Designing a minibinder against ribosomal protein bL17c

The target is large ribosomal subunit protein bL17c: MRHGNGLRKLNRTSEHRQAMLRNMMNSLITHEAIKTTLPKAKELRRVVEPMITLAKQSTVANRRLAFARLRDQDSVKKLFDELGPRYKTRPGGYTRILKMGFRVGDNAPMAFVELVDRPEPVAAAAVEEKTAS

The starting minibinder: EDLEGLSEEELLERVREAKAVLERVIARHRAGELEEDEEELDAFAYNFTQALWIALRNPQYFSQEFLAEAVEAIFAQ

All structures and binding outcomes here are computed, and none has been tested by experiment.

The first mutant carries the binder edits E38→Y and L52→T, both in helix 2. E38 only grazes target R46, while L52 rests against target P50 and T53. Predicted binding is weaker, so the starting design remains the incumbent, the best so far and the basis for further edits. The mutant has no reliable pose. Threonine may cover the target less well than leucine, but either edit could be responsible.

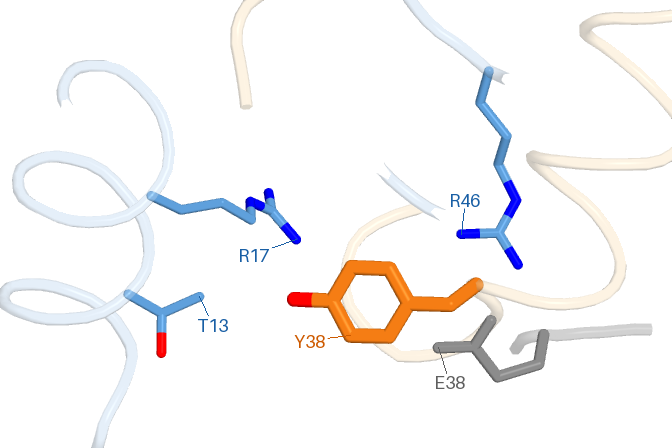
E38→Y overlaid on the incumbent's pose near target T13, R17 and R46, with the old side chain gray, the new one orange and target residues blue. The close-ups each come from a single predicted structure, whose polar contacts are dashed; the description keeps to bonds found in a majority of the models.

Next come A45→I, L56→Y and R57→Y, along the same helix. A45 lies against target R46, L56 meets target L54 and Q57, and R57 brushes that same glutamine. This mutant is predicted to bind more weakly. It cannot be placed with confidence, so crowding by the larger side chains at 45 and 56 is only a guess.

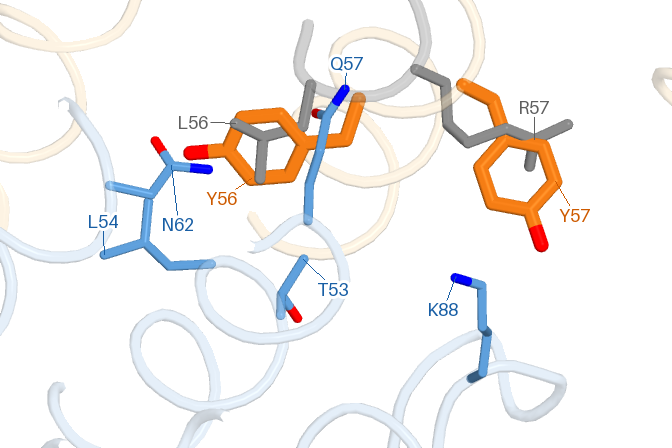
L56→Y and R57→Y beside target T53, L54 and Q57.

L52→Y and I74→Y change two residues that touch target P50, from helices 2 and 3 respectively; L52 also reaches target T53. The result is weaker predicted binding, with no dependable pose. Two bulky rings may be more than this patch accommodates.

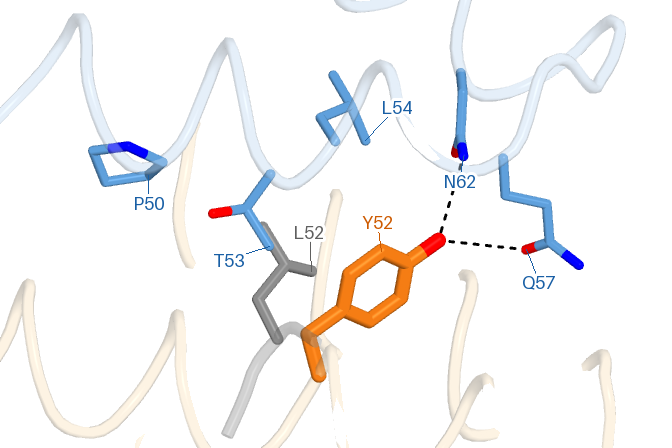
L52→Y among target P50, T53 and L54.

I74→Y now appears alone, replacing the isoleucine against target P50. Predicted binding weakens, and the pose is uncertain. In the starting background, then, this edit is enough to do harm, perhaps because the ring lacks room as the helices currently sit.

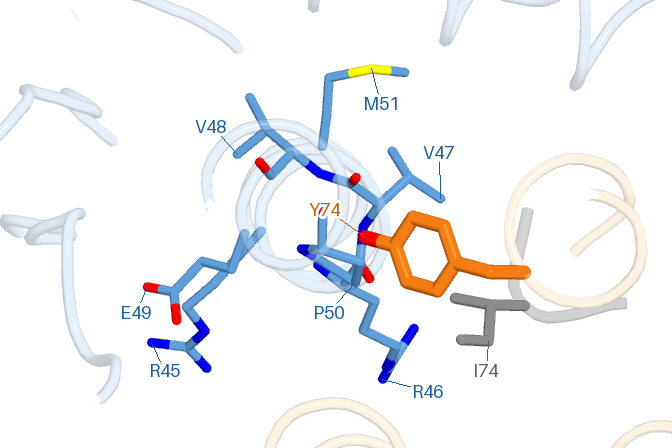
I74→Y overlaid on the incumbent's pose near target R46, V47 and P50.

Another mutant pairs D42→E with L56→Y. D42 forms a salt bridge with target R46, and L56 leans on target L54 and Q57. Binding is predicted to be weaker, and no clear pose emerges. Glutamate keeps the charge, which casts suspicion on the tyrosine, although an extra methylene can also misalign a salt bridge.

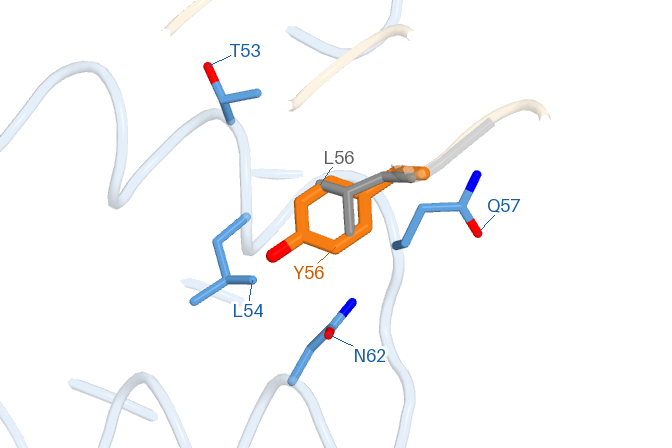
L56→Y overlaid on the incumbent's pose beside target L54 and Q57.

A45→D puts an acid where a methyl group meets target R46. Predicted binding is weaker, with no trustworthy pose to inspect. An acid near arginine sounds attractive, but arginine also has a hydrocarbon stem, and burying a carboxylate against it would probably be costly.

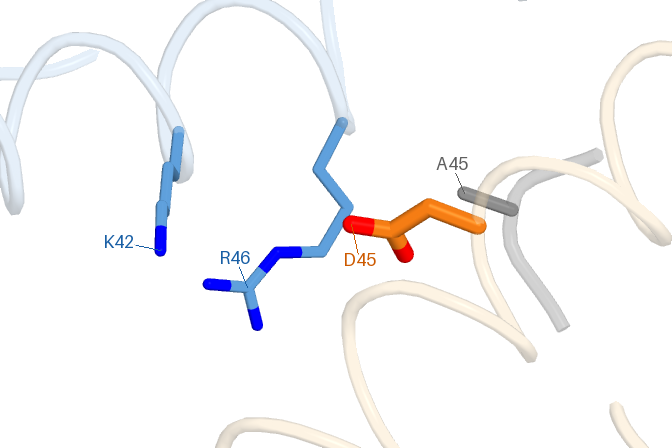
A45→D near target K42 and R46.

L52→W, W53→Q and A76→S arrive together. L52 touches target P50 and T53, W53 lies across target T53 and K56, and A76 skims target R17 and Q18. The combination gives weaker predicted binding and no settled pose. Excess bulk at 52 and lost surface at 53 are both plausible causes.

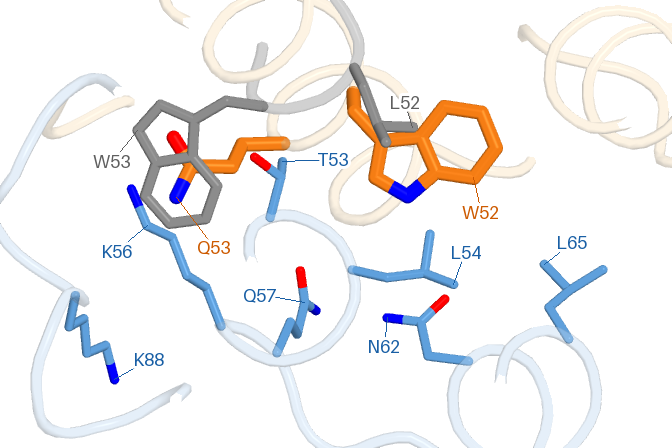
L52→W and W53→Q beside target T53, L54 and K56.

In the next mutant, L41→E replaces a leucine against target R46, and V71→F a valine against target L65. Predicted binding is essentially unchanged, and the incumbent stays. E41 only grazes target K42, whereas F71 reaches target P50, M51 and L54, and binder F75 gains a backbone hydrogen bond to target R17. A loss on one helix may offset a gain on the other.

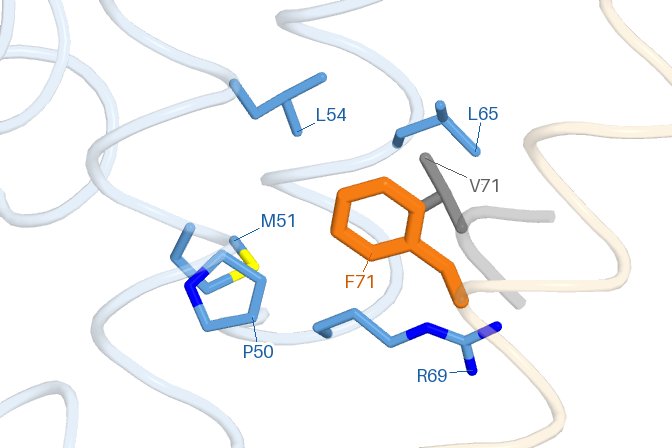
V71→F among target P50, M51, L54 and L65.

A68→E lengthens a helix 3 residue that hardly reaches target L65. Predicted binding is much stronger, and this mutant becomes the incumbent. E68 now rests against that leucine; elsewhere, binder L56 gains a backbone hydrogen bond to target Q57, and binder I74 meets target R46. Glutamate's methylenes probably supply packing that alanine could not, while its charge suits a neighborhood rich in arginine.

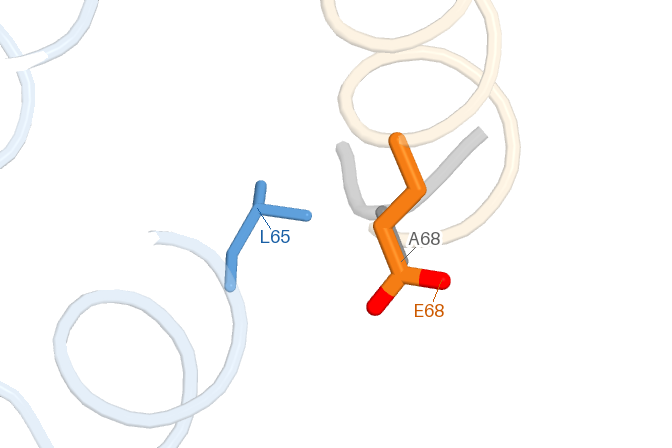
A68→E beside target L65.

I74→L and F75→L alter the end of helix 3. In the incumbent, I74 touches target R46, while F75 contacts target Q18, L21, M25, V47 and R69 and makes a backbone hydrogen bond to target R17. Much weaker predicted binding follows. L74 meets target P50, and L75 reaches target V47, M51 and R69. Contacts gained elsewhere, including a salt bridge from binder D42 to target R46, do not compensate. Losing the broad ring is a likely cause, though the edits are not separated.

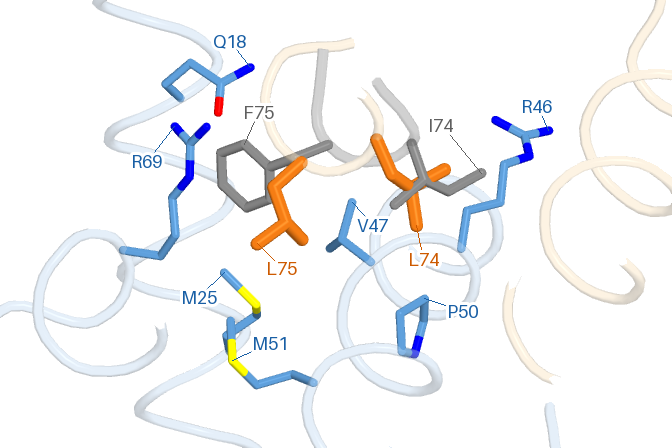
I74→L and F75→L among target V47, P50, M51 and R69.

A45→Y comes with E72→Q. A45 now makes only glancing contact with target R46, and E72 forms a salt bridge with target R69. Predicted binding is stronger, so both edits enter the incumbent. The pose shifts: Y45 lies against target R46, binder E38 and D42 both gain salt bridges to that arginine, and binder T49 meets target T53. Q72 loses the bridge, and binder L52, L56 and I74 give up some contacts. Enclosing the arginine with a ring and acids plausibly outweighs these losses, but neither edit is tested alone.

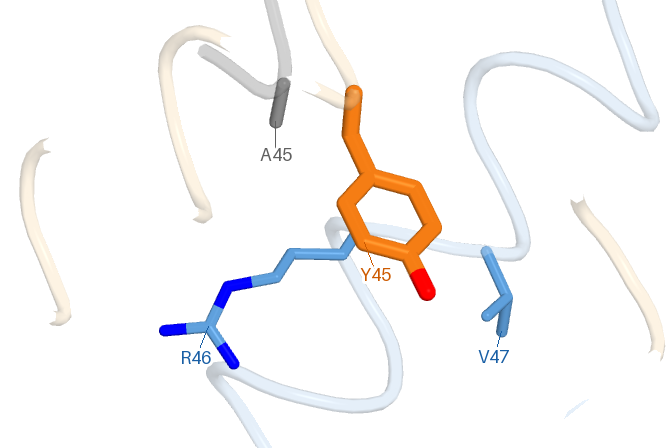
A45→Y next to target R46 and V47.

The following mutant combines T49→V, L56→Q and E68→G. T49 touches target T53, L56 spans target T53, L54 and Q57, and E68 sits on target L65. Binding is predicted to be far weaker, with no credible pose. Glycine removes a side chain that helped earlier and tends to destabilize helices, though the other edits may contribute.

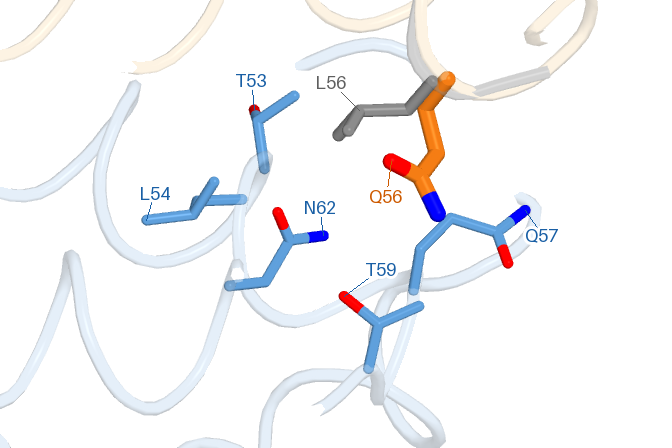
L56→Q overlaid on the incumbent's pose near target T53, L54 and Q57.

E35→I, Q72→E and I74→Y change residues that do little at the incumbent's interface. Loop residue E35 and helix residue I74 have no steady target contact, and Q72 merely brushes target L65 and R69. Predicted binding strengthens, and all three edits are carried forward. Y74 covers target P50 and hydrogen-bonds to the backbone of target R46, the restored E72 meets target L65, and I35 still has no steady partner. Binder Y45 extends to target E49 and P50, while binder V71 leaves target L54. Tyrosine at 74 hurt the starting design, so the shifted pose may have made room for it, although its share of this gain is not isolated.

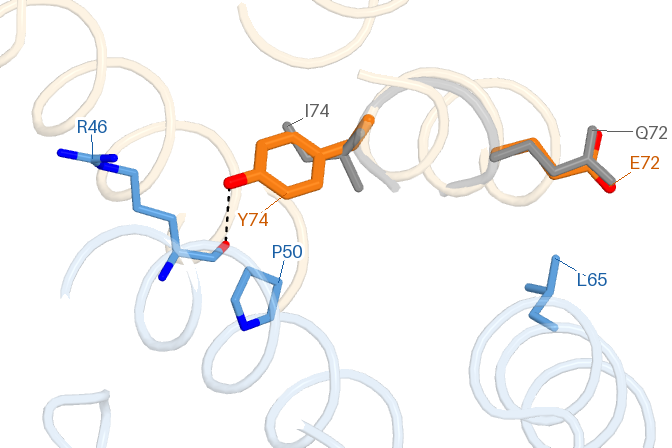
Q72→E and I74→Y with target R46, P50 and L65.

Next are E38→M, Y45→L and L56→E. E38 pairs with target R46; Y45 contacts target R45, R46, E49 and P50, hydrogen-bonding to the glutamate; and L56 covers target T53, L54 and Q57. Predicted binding is much weaker. The binder adopts a different pose, with M38 on target Q18 and R69, L45 on target M51, L65 and R69, and E56 just reaching target Q57. The edits probably dismantle the anchors that position helix 2.

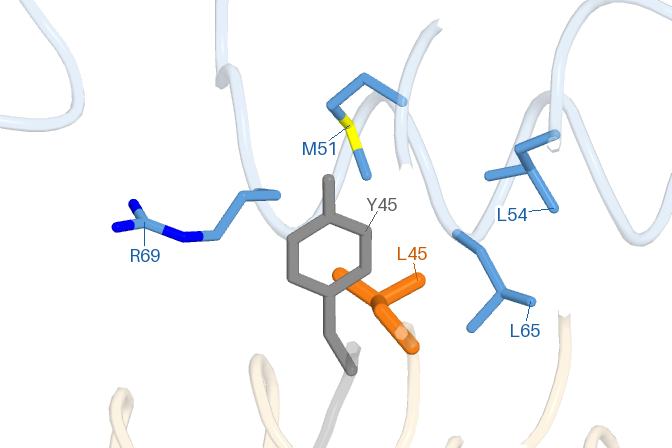
Y45→L, with the old binder overlaid on the new pose, near target M51, L65 and R69.

L56→H changes only the leucine against target T53, L54 and Q57. The mutant is predicted to bind far more weakly and cannot be placed reliably. A flat, polar ring is presumably a poor substitute for leucine's branched hydrocarbon here.

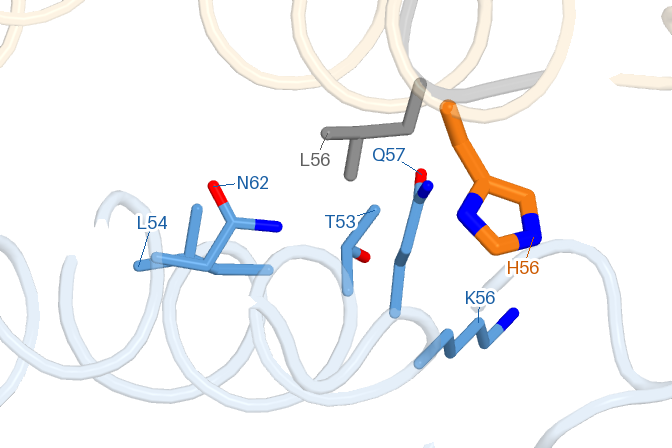
L56→H beside target T53, L54 and Q57.

W53→K replaces the indole lying across target T53 and K56. Predicted binding becomes much weaker. K53 keeps contact with target T53 and hydrogen-bonds to the backbone of target P91, but binder Q50 loses its own bond there and binder T49 leaves target T53. A new backbone hydrogen bond from binder A76 to target Q18 does not make up for this. Lysine likely offers too little surface, and target K56 may repel it.

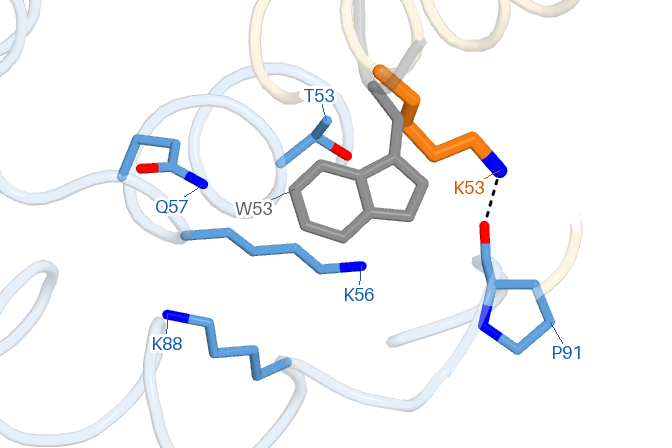
W53→K with target T53, K56 and P91.

W53→R and L56→F edit neighboring turns of helix 2, where W53 touches target T53 and K56, and L56 touches target T53, L54 and Q57. The pair yields far weaker predicted binding. R53 turns to target P91, F56 meets target L54, Q57 and N62, and binder E1 picks up target T89. Neither edited residue still covers target T53, which may explain the loss.

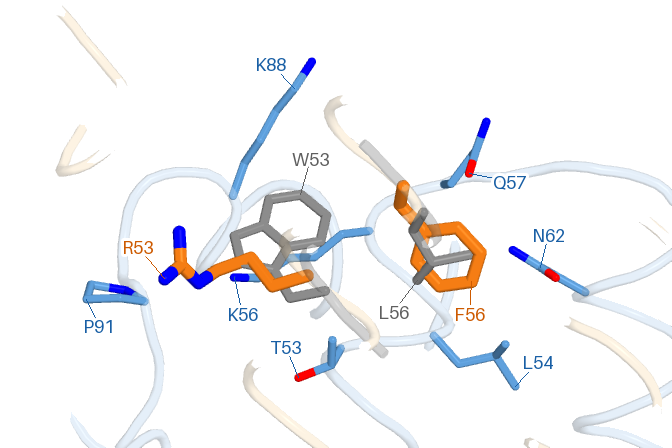
W53→R and L56→F among target T53, L54, Q57, N62 and P91.

L56→F is also combined with Y74→I. L56 rests on target T53, L54 and Q57, while Y74 covers target P50 and bonds to the backbone of target R46. Predicted binding is far weaker, and the pose is unresolved. An isoleucine side chain cannot make that hydrogen bond, and phenylalanine may fit poorly at 56, so both could matter.

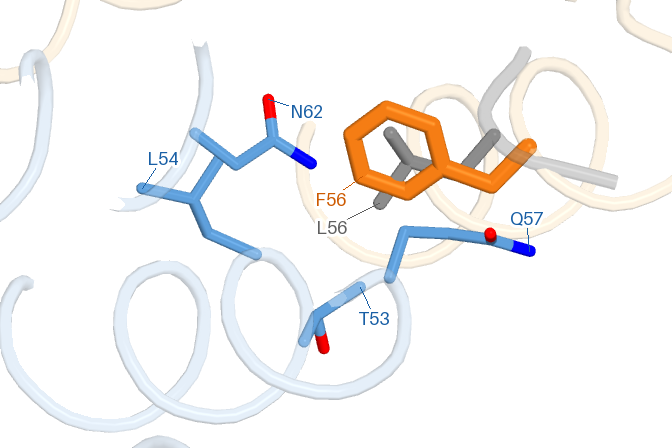
L56→F near target T53, L54, Q57 and N62.

W53→R on its own replaces the tryptophan against target T53 and K56. Binding is predicted to be weaker. R53 contacts target P91 instead, suggesting again that a flexible cation cannot stand in for the indole. The loss is smaller than with L56→F alongside, implying that the phenylalanine adds its own cost.

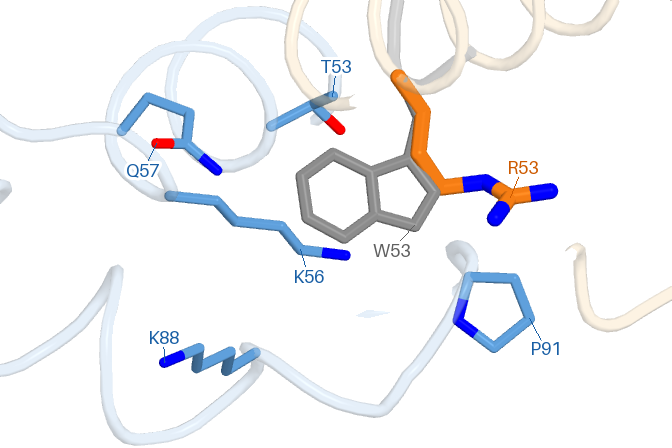
W53→R with target T53, K56 and P91.

The best design overall carries E35→I, A45→Y, A68→E and I74→Y, and has a confidently modeled interface and much stronger predicted binding than the start: EDLEGLSEEELLERVREAKAVLERVIARHRAGELIEDEEELDAFYYNFTQALWIALRNPQYFSQEFLEEAVEAYFAQ

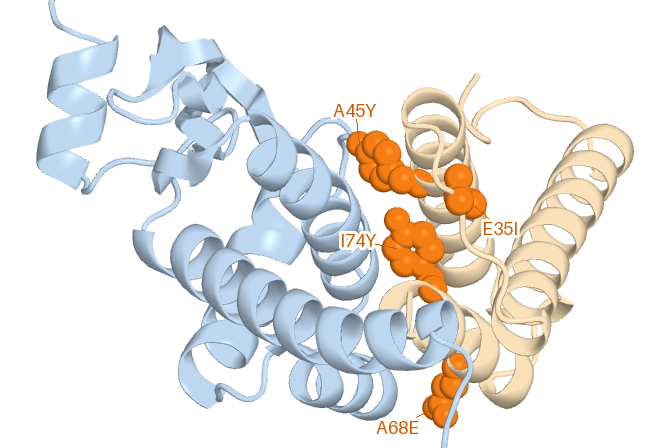
The final complex, with the target pale blue, the binder pale orange and side chains that differ from the start as orange spheres.

The predictions favor a binder that surrounds target R46, with acids at binder positions 38 and 42, leucine at 41 and tyrosine at 45. Farther along helix 2, they favor T49, L52, W53 and L56 covering target T53 and its neighbors, with single edits giving the clearest support for tryptophan at 53 and leucine at 56. On helix 3, glutamate at 68 is the one gain traced to a single edit; in the final model it lies on target L65 and forms a salt bridge with target R64. Binder F75 supplies a broad ring against target V47, P50, M51 and R69, while tyrosine at 74 appears to suit target P50 only in the later background.

The predictions argue against aspartate at binder position 45, positive charges at 53, and polar or aromatic replacements at 56. Replacing binder L52 or shrinking F75 also looks unfavorable, though that evidence comes from combined edits. Overall, they favor well-fitted hydrophobic and aromatic side chains at the center of the interface, flanked by acids that can reach the target's arginines.